The target is a flavodoxin domain-containing protein from Mucilaginibacter. Its site combines a largely hydrophobic helical surface, edged with lysines, and neighbouring loops.

Target sequence: MKGIIIYGGKYGATEQYAHWLADALEMPVSKAEDVTANALKLYEVVVIGSSVYVGSLVLRDWLARNNSSLKQKKLFIFIVSSANGQDLHQQQMLINNNFKRNIIDTAKMFFLPGRCEVAKLSWKDKLLLKMGAWLEKNPQKKWIMKKGFDYMDRRRLDDIVGQIEGLGDV

The starting design, a helical minibinder of 86 residues: MSYSEARRRFEEYLRKVKKFHPDLAEEIESAMEEIEKKDKDKAKDAIDLADKMIRFYDFNFKSPDLEDVRKLLEAMLDFLRLIKRR

A model of the two together, with the target as the first chain:
Amino acid sequence: MKGIIIYGGKYGATEQYAHWLADALEMPVSKAEDVTANALKLYEVVVIGSSVYVGSLVLRDWLARNNSSLKQKKLFIFIVSSANGQDLHQQQMLINNNFKRNIIDTAKMFFLPGRCEVAKLSWKDKLLLKMGAWLEKNPQKKWIMKKGFDYMDRRRLDDIVGQIEGLGDV
Amino acid sequence: MSYSEARRRFEEYLRKVKKFHPDLAEEIESAMEEIEKKDKDKAKDAIDLADKMIRFYDFNFKSPDLEDVRKLLEAMLDFLRLIKRR
Repeated sequence: MKGIIIYGGKYGATEQYAHWLADALEMPVSKAEDVTANALKLYEVVVIGSSVYVGSLVLRDWLARNNSSLKQKKLFIFIVSSANGQDLHQQQMLINNNFKRNIIDTAKMFFLPGRCEVAKLSWKDKLLLKMGAWLEKNPQKKWIMKKGFDYMDRRRLDDIVGQIEGLGDV
Repeated sequence: MSYSEARRRFEEYLRKVKKFHPDLAEEIESAMEEIEKKDKDKAKDAIDLADKMIRFYDFNFKSPDLEDVRKLLEAMLDFLRLIKRR
């Protein structure tokens, strides 16, 4: 089967996961902005990686624009959080608010831990975290908002890789 | 909504938030005074930031206890749009 890895993110975490997947699966990798609906016709397996930004997927609009082209594909979607895991409520909100029903019903979805390098954030994103730290009551979460984190874990891709390679076996 | 109505609404919610979140309220107050007084060209960036603050709040902090914070952010966004237009 022909496959492609498509990603969108703001600070590099999603790009890193996409390249790790490309190495493991020997698939092409491309930024979502560089992929047209016509290019999608070439692929049966589509892996889509998106980061979360202010409660929405970076690729929300791209997914909506390409929904018709994605209907017949074997879809694998990974979502890179800005924290060490998202609770089930936040995961459900992201799924419900960013995908049309046909994708929710057919895609395999994976939530991956990300990173936040405070020094690399834009001034606006630094101010958002500062507001969050002022509102956050949990001291551990407040500290993480001030200091940043890196929970990137290449091993979290093993399930995705296994499922995609299993398609070739059948 | 008129310019004076937008300012009054913003100031109302600023006072409410200041009681429980003074650092946030003072930061917003200082930024809005600078934009209103000196430089409406900064209003475009501030509108973008206010929209992001509301989305960030809704995803991470939405609760009845913090409803006045959300209303302050909405009032700020409405006021910024009128500052930009003057």

All structures and binding outcomes here are computed predictions, not laboratory measurements. Each round makes replacements in the parent sequence, the best binder so far.

## Round 1

Problem: p.Asn60Tyr with p.Leu80Ala: keep or toss?

Solution: Keep; predicted binding improves, and both join the parent sequence. Binder Asn60 only grazes target Gln90, whereas the larger tyrosine rests against it. Position 80 makes no lasting target contact either way. The added packing may explain the gain, but neither replacement is tested alone.

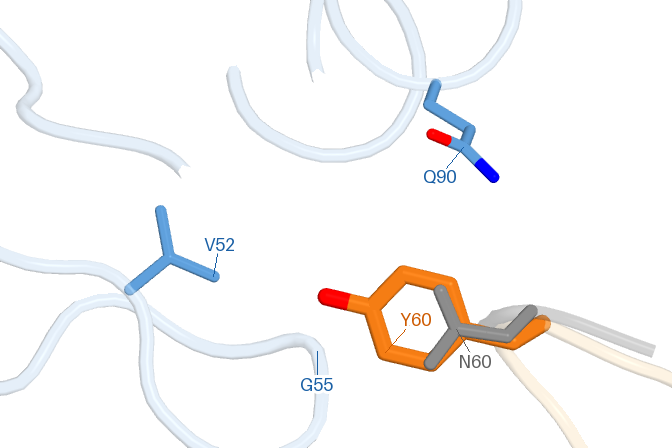
Binder p.Asn60Tyr near target Val52, Gly55 and Gln90, with the old side chain gray, the new orange and target residues blue. These views use one predicted model apiece and draw its polar contacts as dashes; only those that persist from model to model count as bonds in the text.

## Round 2

Problem: What verdict describes the binding consequence of p.Lys52Pro with p.Phe56Trp?

Solution: Decline, predicted to be steep, with no reliable binding arrangement. In the parent, Lys52 hydrogen-bonds to target Tyr53, and Phe56 lies against target Val54, Leu128, Met131 and Gly132. Proline probably disrupts binder helix 3, and tryptophan may be too bulky.

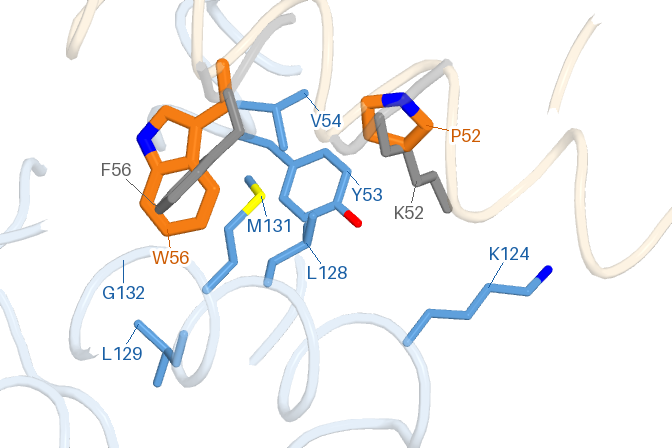
Binder p.Lys52Pro and p.Phe56Trp with target Tyr53, Leu128 and Met131.

## Round 3

Problem: Is p.Leu49Asp with p.Phe59Val predicted to strengthen or weaken binding?

Solution: It is predicted to weaken it. Binder position 49 gains a salt bridge to target Lys124 but loses target Trp123 and Leu127. Valine gives up Phe59's contacts with target Gly55, Gln90, Met93 and Leu94, and the binder shifts. The charge pair apparently cannot repay the lost packing.

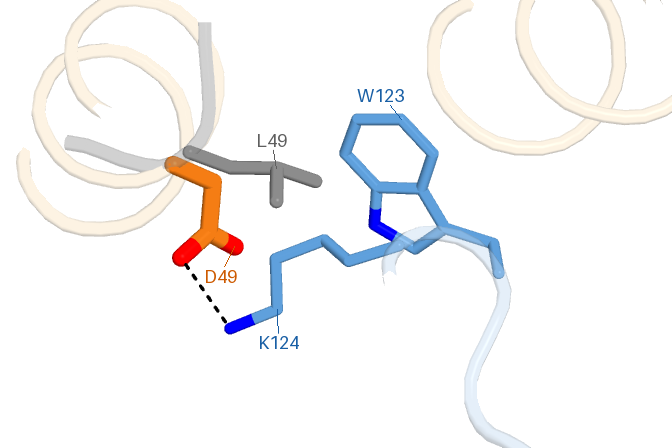
Binder p.Leu49Asp with target Trp123 and Lys124.

## Round 4

Problem: Would a binder with p.Arg55Ile and p.Val69Pro bind any differently from the parent sequence?

Solution: Yes, far more weakly, by prediction. Isoleucine preserves arginine's contact with target Val54, but binder positions 69 and 21 both lose target Leu135. Proline, lacking a backbone amide hydrogen, may distort binder helix 4.

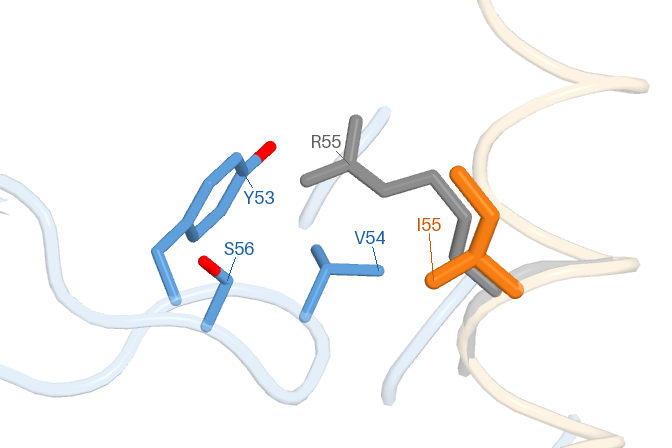
Binder p.Arg55Ile with target Tyr53, Val54 and Ser56.

## Round 5

Problem: Would p.Arg55Phe with p.Phe59Leu hurt how this binder sticks?

Solution: Yes, it is predicted to hurt badly, leaving no trustworthy complex. Leucine may not fill the space Phe59 occupies beside target Met93 and Leu94, while a rigid ring may suit target Val54 less than flexible arginine does.

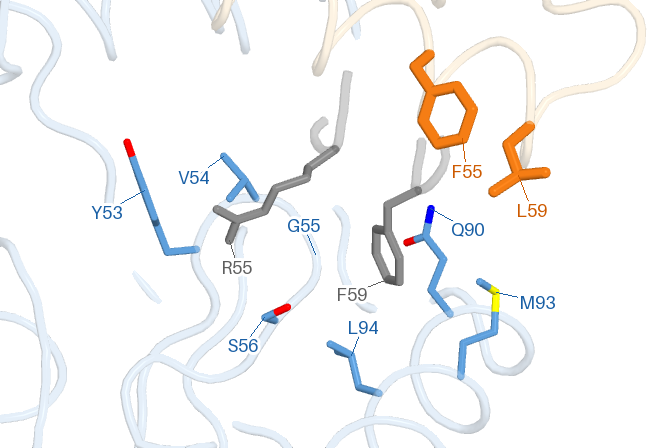
Binder p.Arg55Phe and p.Phe59Leu with target Val54, Met93 and Leu94.

## Round 6

Problem: Should we expect p.Lys52Ile with p.Leu73Ser to leave binding intact, or change it?

Solution: Expect a large change for the worse; the binder cannot be placed with confidence. Isoleucine cannot reproduce lysine's side-chain hydrogen bonding near target Tyr53, and small, polar serine replaces a leucine touching target Met131. Either could matter.

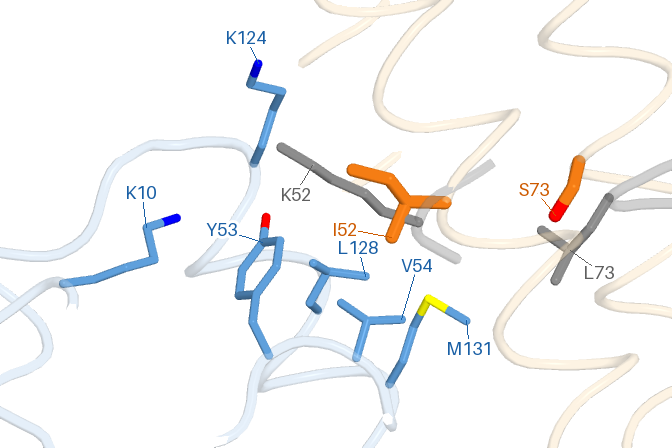
Binder p.Lys52Ile and p.Leu73Ser with target Tyr53, Leu128 and Met131.

## Round 7

Problem: p.Leu24Phe with p.Glu27Asp: keep or toss?

Solution: Toss; predicted binding worsens. Binder position 24 retains target Met131 and Trp134 but loses Leu135. Aspartate preserves the salt bridge to target Lys130 but not glutamate's packing against Leu127 and Trp134, plausibly because it is one carbon shorter.

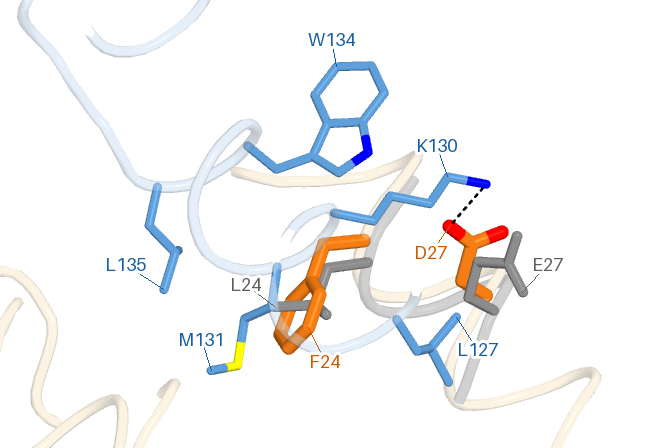
Binder p.Leu24Phe and p.Glu27Asp with target Lys130, Met131 and Trp134.

## Round 8

Problem: What do p.Met53Val and p.Phe61Tyr mean for binding?

Solution: Decline, and a large one in the prediction, which yields no dependable complex. The parent's Met53 touches target Leu128 and Met131; its Phe61 touches target Gly132, Leu135, Glu136 and Met145. Short, branched valine may pack poorly and weaken the helix, though this pair alone cannot assign blame.

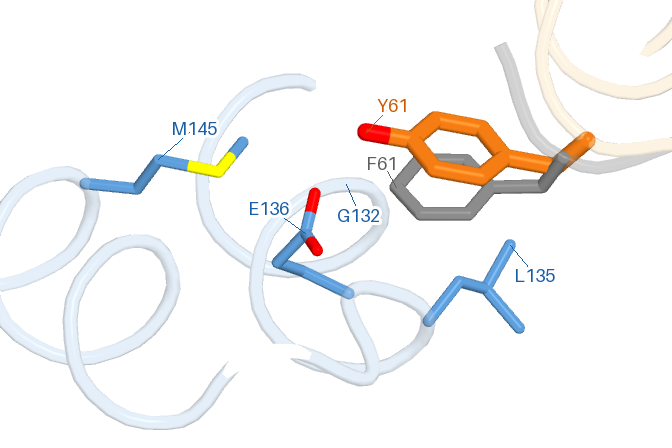
Binder p.Phe61Tyr with target Gly132, Leu135, Glu136 and Met145.

## Round 9

Problem: Should p.Asp45Pro with p.Leu73Ile strengthen or weaken binding?

Solution: The pair is predicted to weaken it greatly, leaving the binder's placement uncertain. Proline removes the charge that pairs with target Lys124 and may strain binder helix 3. Isoleucine may also fit less well than leucine beside target Met131.

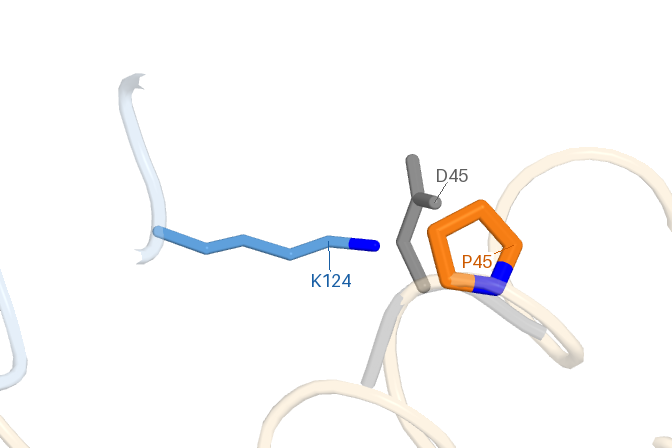
Binder p.Asp45Pro with target Lys124.

## Round 10

Problem: Would p.Asp48Ser with p.Lys52Pro make binding any different?

Solution: Yes, much weaker as modelled, with no credible bound structure. Serine cannot maintain aspartate's salt bridge to target Lys124. Proline again replaces the lysine lying against target Tyr53 and Leu128, probably disturbing the binder's helix.

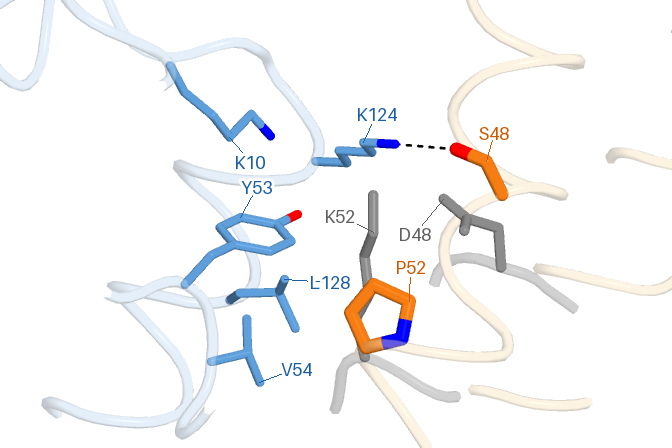
Binder p.Asp48Ser and p.Lys52Pro with target Tyr53, Lys124 and Leu128.

## Round 11

Problem: Would p.Asp23Lys with p.Phe61Tyr hurt the binder's grip?

Solution: No, it is predicted to help, and both enter the parent sequence. Binder position 23 touches target Trp134 before and after. Tyrosine keeps phenylalanine's packing and adds hydrogen bonds to target Asn84, Glu136 and the Gly132 backbone.

Elsewhere, binder Ile35 and Met53 reach target Trp123 and Leu127, respectively. Binder Asp45 trades packing on target Lys124 for a backbone hydrogen bond, and binder Lys52 loses its hydrogen bond to target Tyr53. The new hydroxyl plausibly helps, suggesting that valine drove the decline in round 8, although binder Lys23 may contribute here.

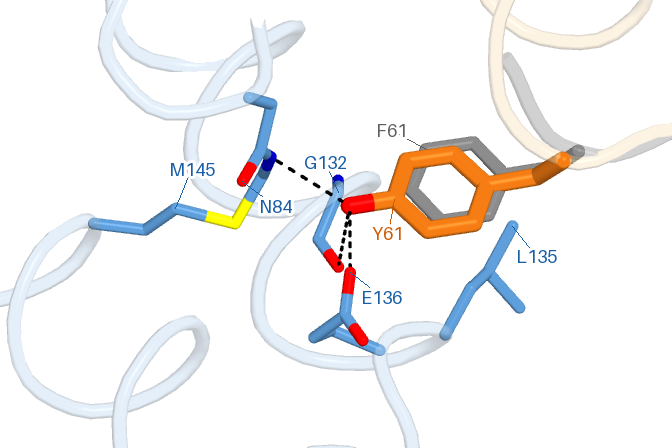
Binder p.Phe61Tyr with target Asn84, Gly132 and Glu136.

## Round 12

Problem: Should we expect p.Asp45Arg with p.Leu73Gln to preserve binding, or change it?

Solution: Expect it to worsen sharply; no convincing complex emerges. Arginine puts positive charge where aspartate pairs with target Lys124, probably causing repulsion. Binder Leu73 now only brushes target Met131, so polar glutamine may instead upset the binder's own packing.

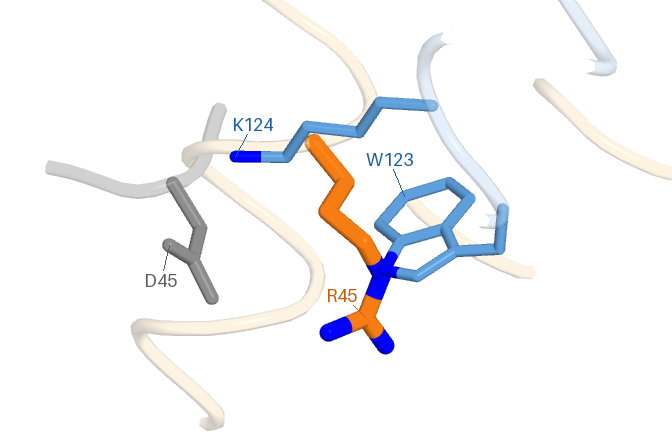
Binder p.Asp45Arg with target Trp123 and Lys124.

## Round 13

Problem: p.Lys23Phe with p.Asp45Glu: keep or toss?

Solution: Toss; computed binding is far worse. Binder position 23 still meets target Trp134, but glutamate loses aspartate's salt bridge and backbone hydrogen bond to target Lys124. The recently gained contacts of binder Ile35 and Met53 also vanish. Length, as well as charge, seems to matter at position 45.

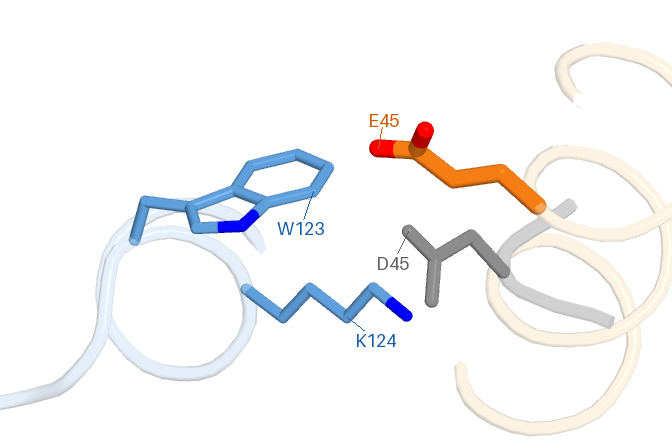
Binder p.Asp45Glu with target Trp123 and Lys124.

## Round 14

Problem: Which word sums up binding after p.Leu24Tyr with p.Asp65Asn?

Solution: Decline, predicted to be severe, with the bound arrangement in doubt. Tyrosine may crowd leucine's place against target Met131 and Trp134, while neutral asparagine cannot sustain aspartate's salt bridge to target Lys137.

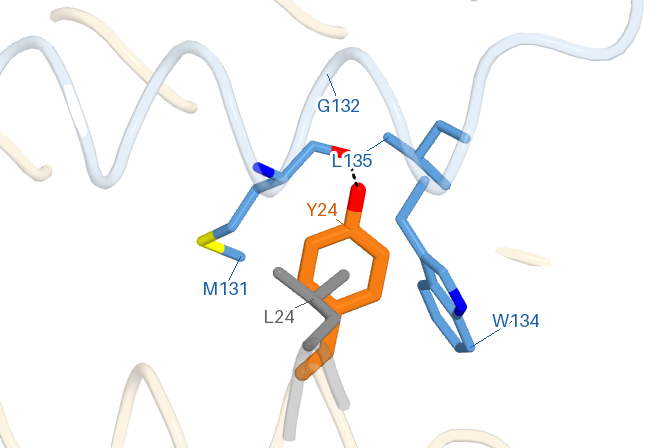
Binder p.Leu24Tyr with target Met131, Gly132, Trp134 and Leu135.

## Round 15

Problem: Is p.Leu24Tyr with p.Tyr57Asn predicted to strengthen or weaken binding?

Solution: It is predicted to weaken it greatly, again without a reliable complex. Asparagine removes a ring that rests on target Leu135. Every aromatic tried at binder position 24 accompanies a decline, suggesting limited room beside target Met131 and Trp134, though none is tested alone.

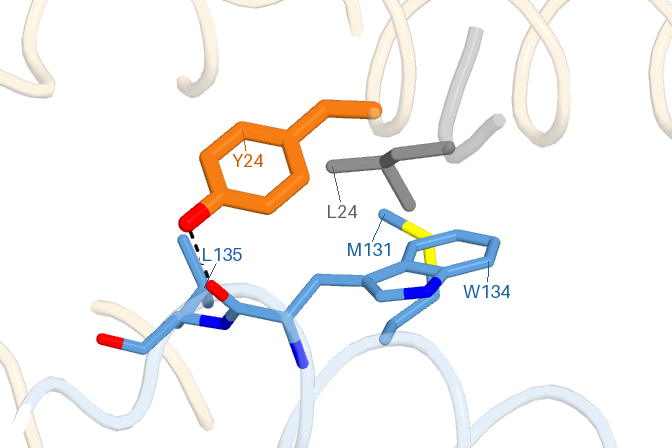
Binder p.Leu24Tyr with target Met131, Trp134 and Leu135.

## What the predictions favor

The best design carries p.Asp23Lys, p.Asn60Tyr, p.Phe61Tyr and p.Leu80Ala, from rounds 1 and 11. It is predicted to bind far better than the start, with a confidently modelled interface.

Final sequence: MSYSEARRRFEEYLRKVKKFHPKLAEEIESAMEEIEKKDKDKAKDAIDLADKMIRFYDFYYKSPDLEDVRKLLEAMLDFARLIKRR

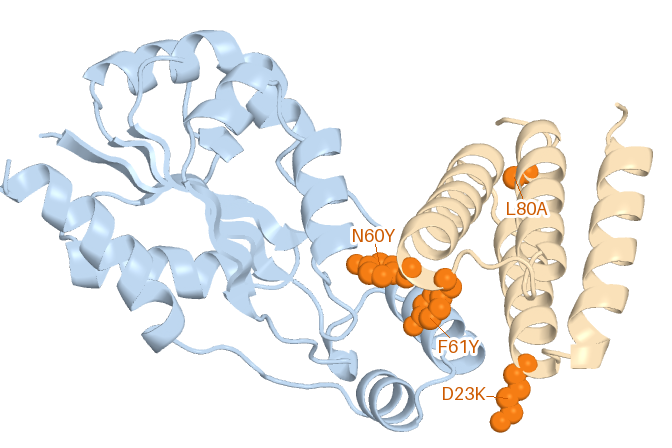
The final complex, with the target pale blue, the binder pale orange and side chains that differ from the start as orange spheres.

Because replacements come in pairs, individual preferences remain inferences. The predictions favor hydrophobic binder residues Leu24, Leu49, Met53 and Phe56 along the target helix from Trp123 to Leu135, with binder Phe59 reaching target Met93 and Leu94. Tyrosine appears to suit binder position 60, and also 61, where it combines packing with hydrogen bonds.

Around this core, they favor acids of suitable length: binder Asp45 and Asp48 for target Lys124, binder Glu27 for target Lys130, and binder Asp65 for target Lys137. They argue against prolines in the binder's interface helices, aromatics at position 24, smaller or more polar substitutes at 49, 53, 57 and 59, and any change of charge or length at 45.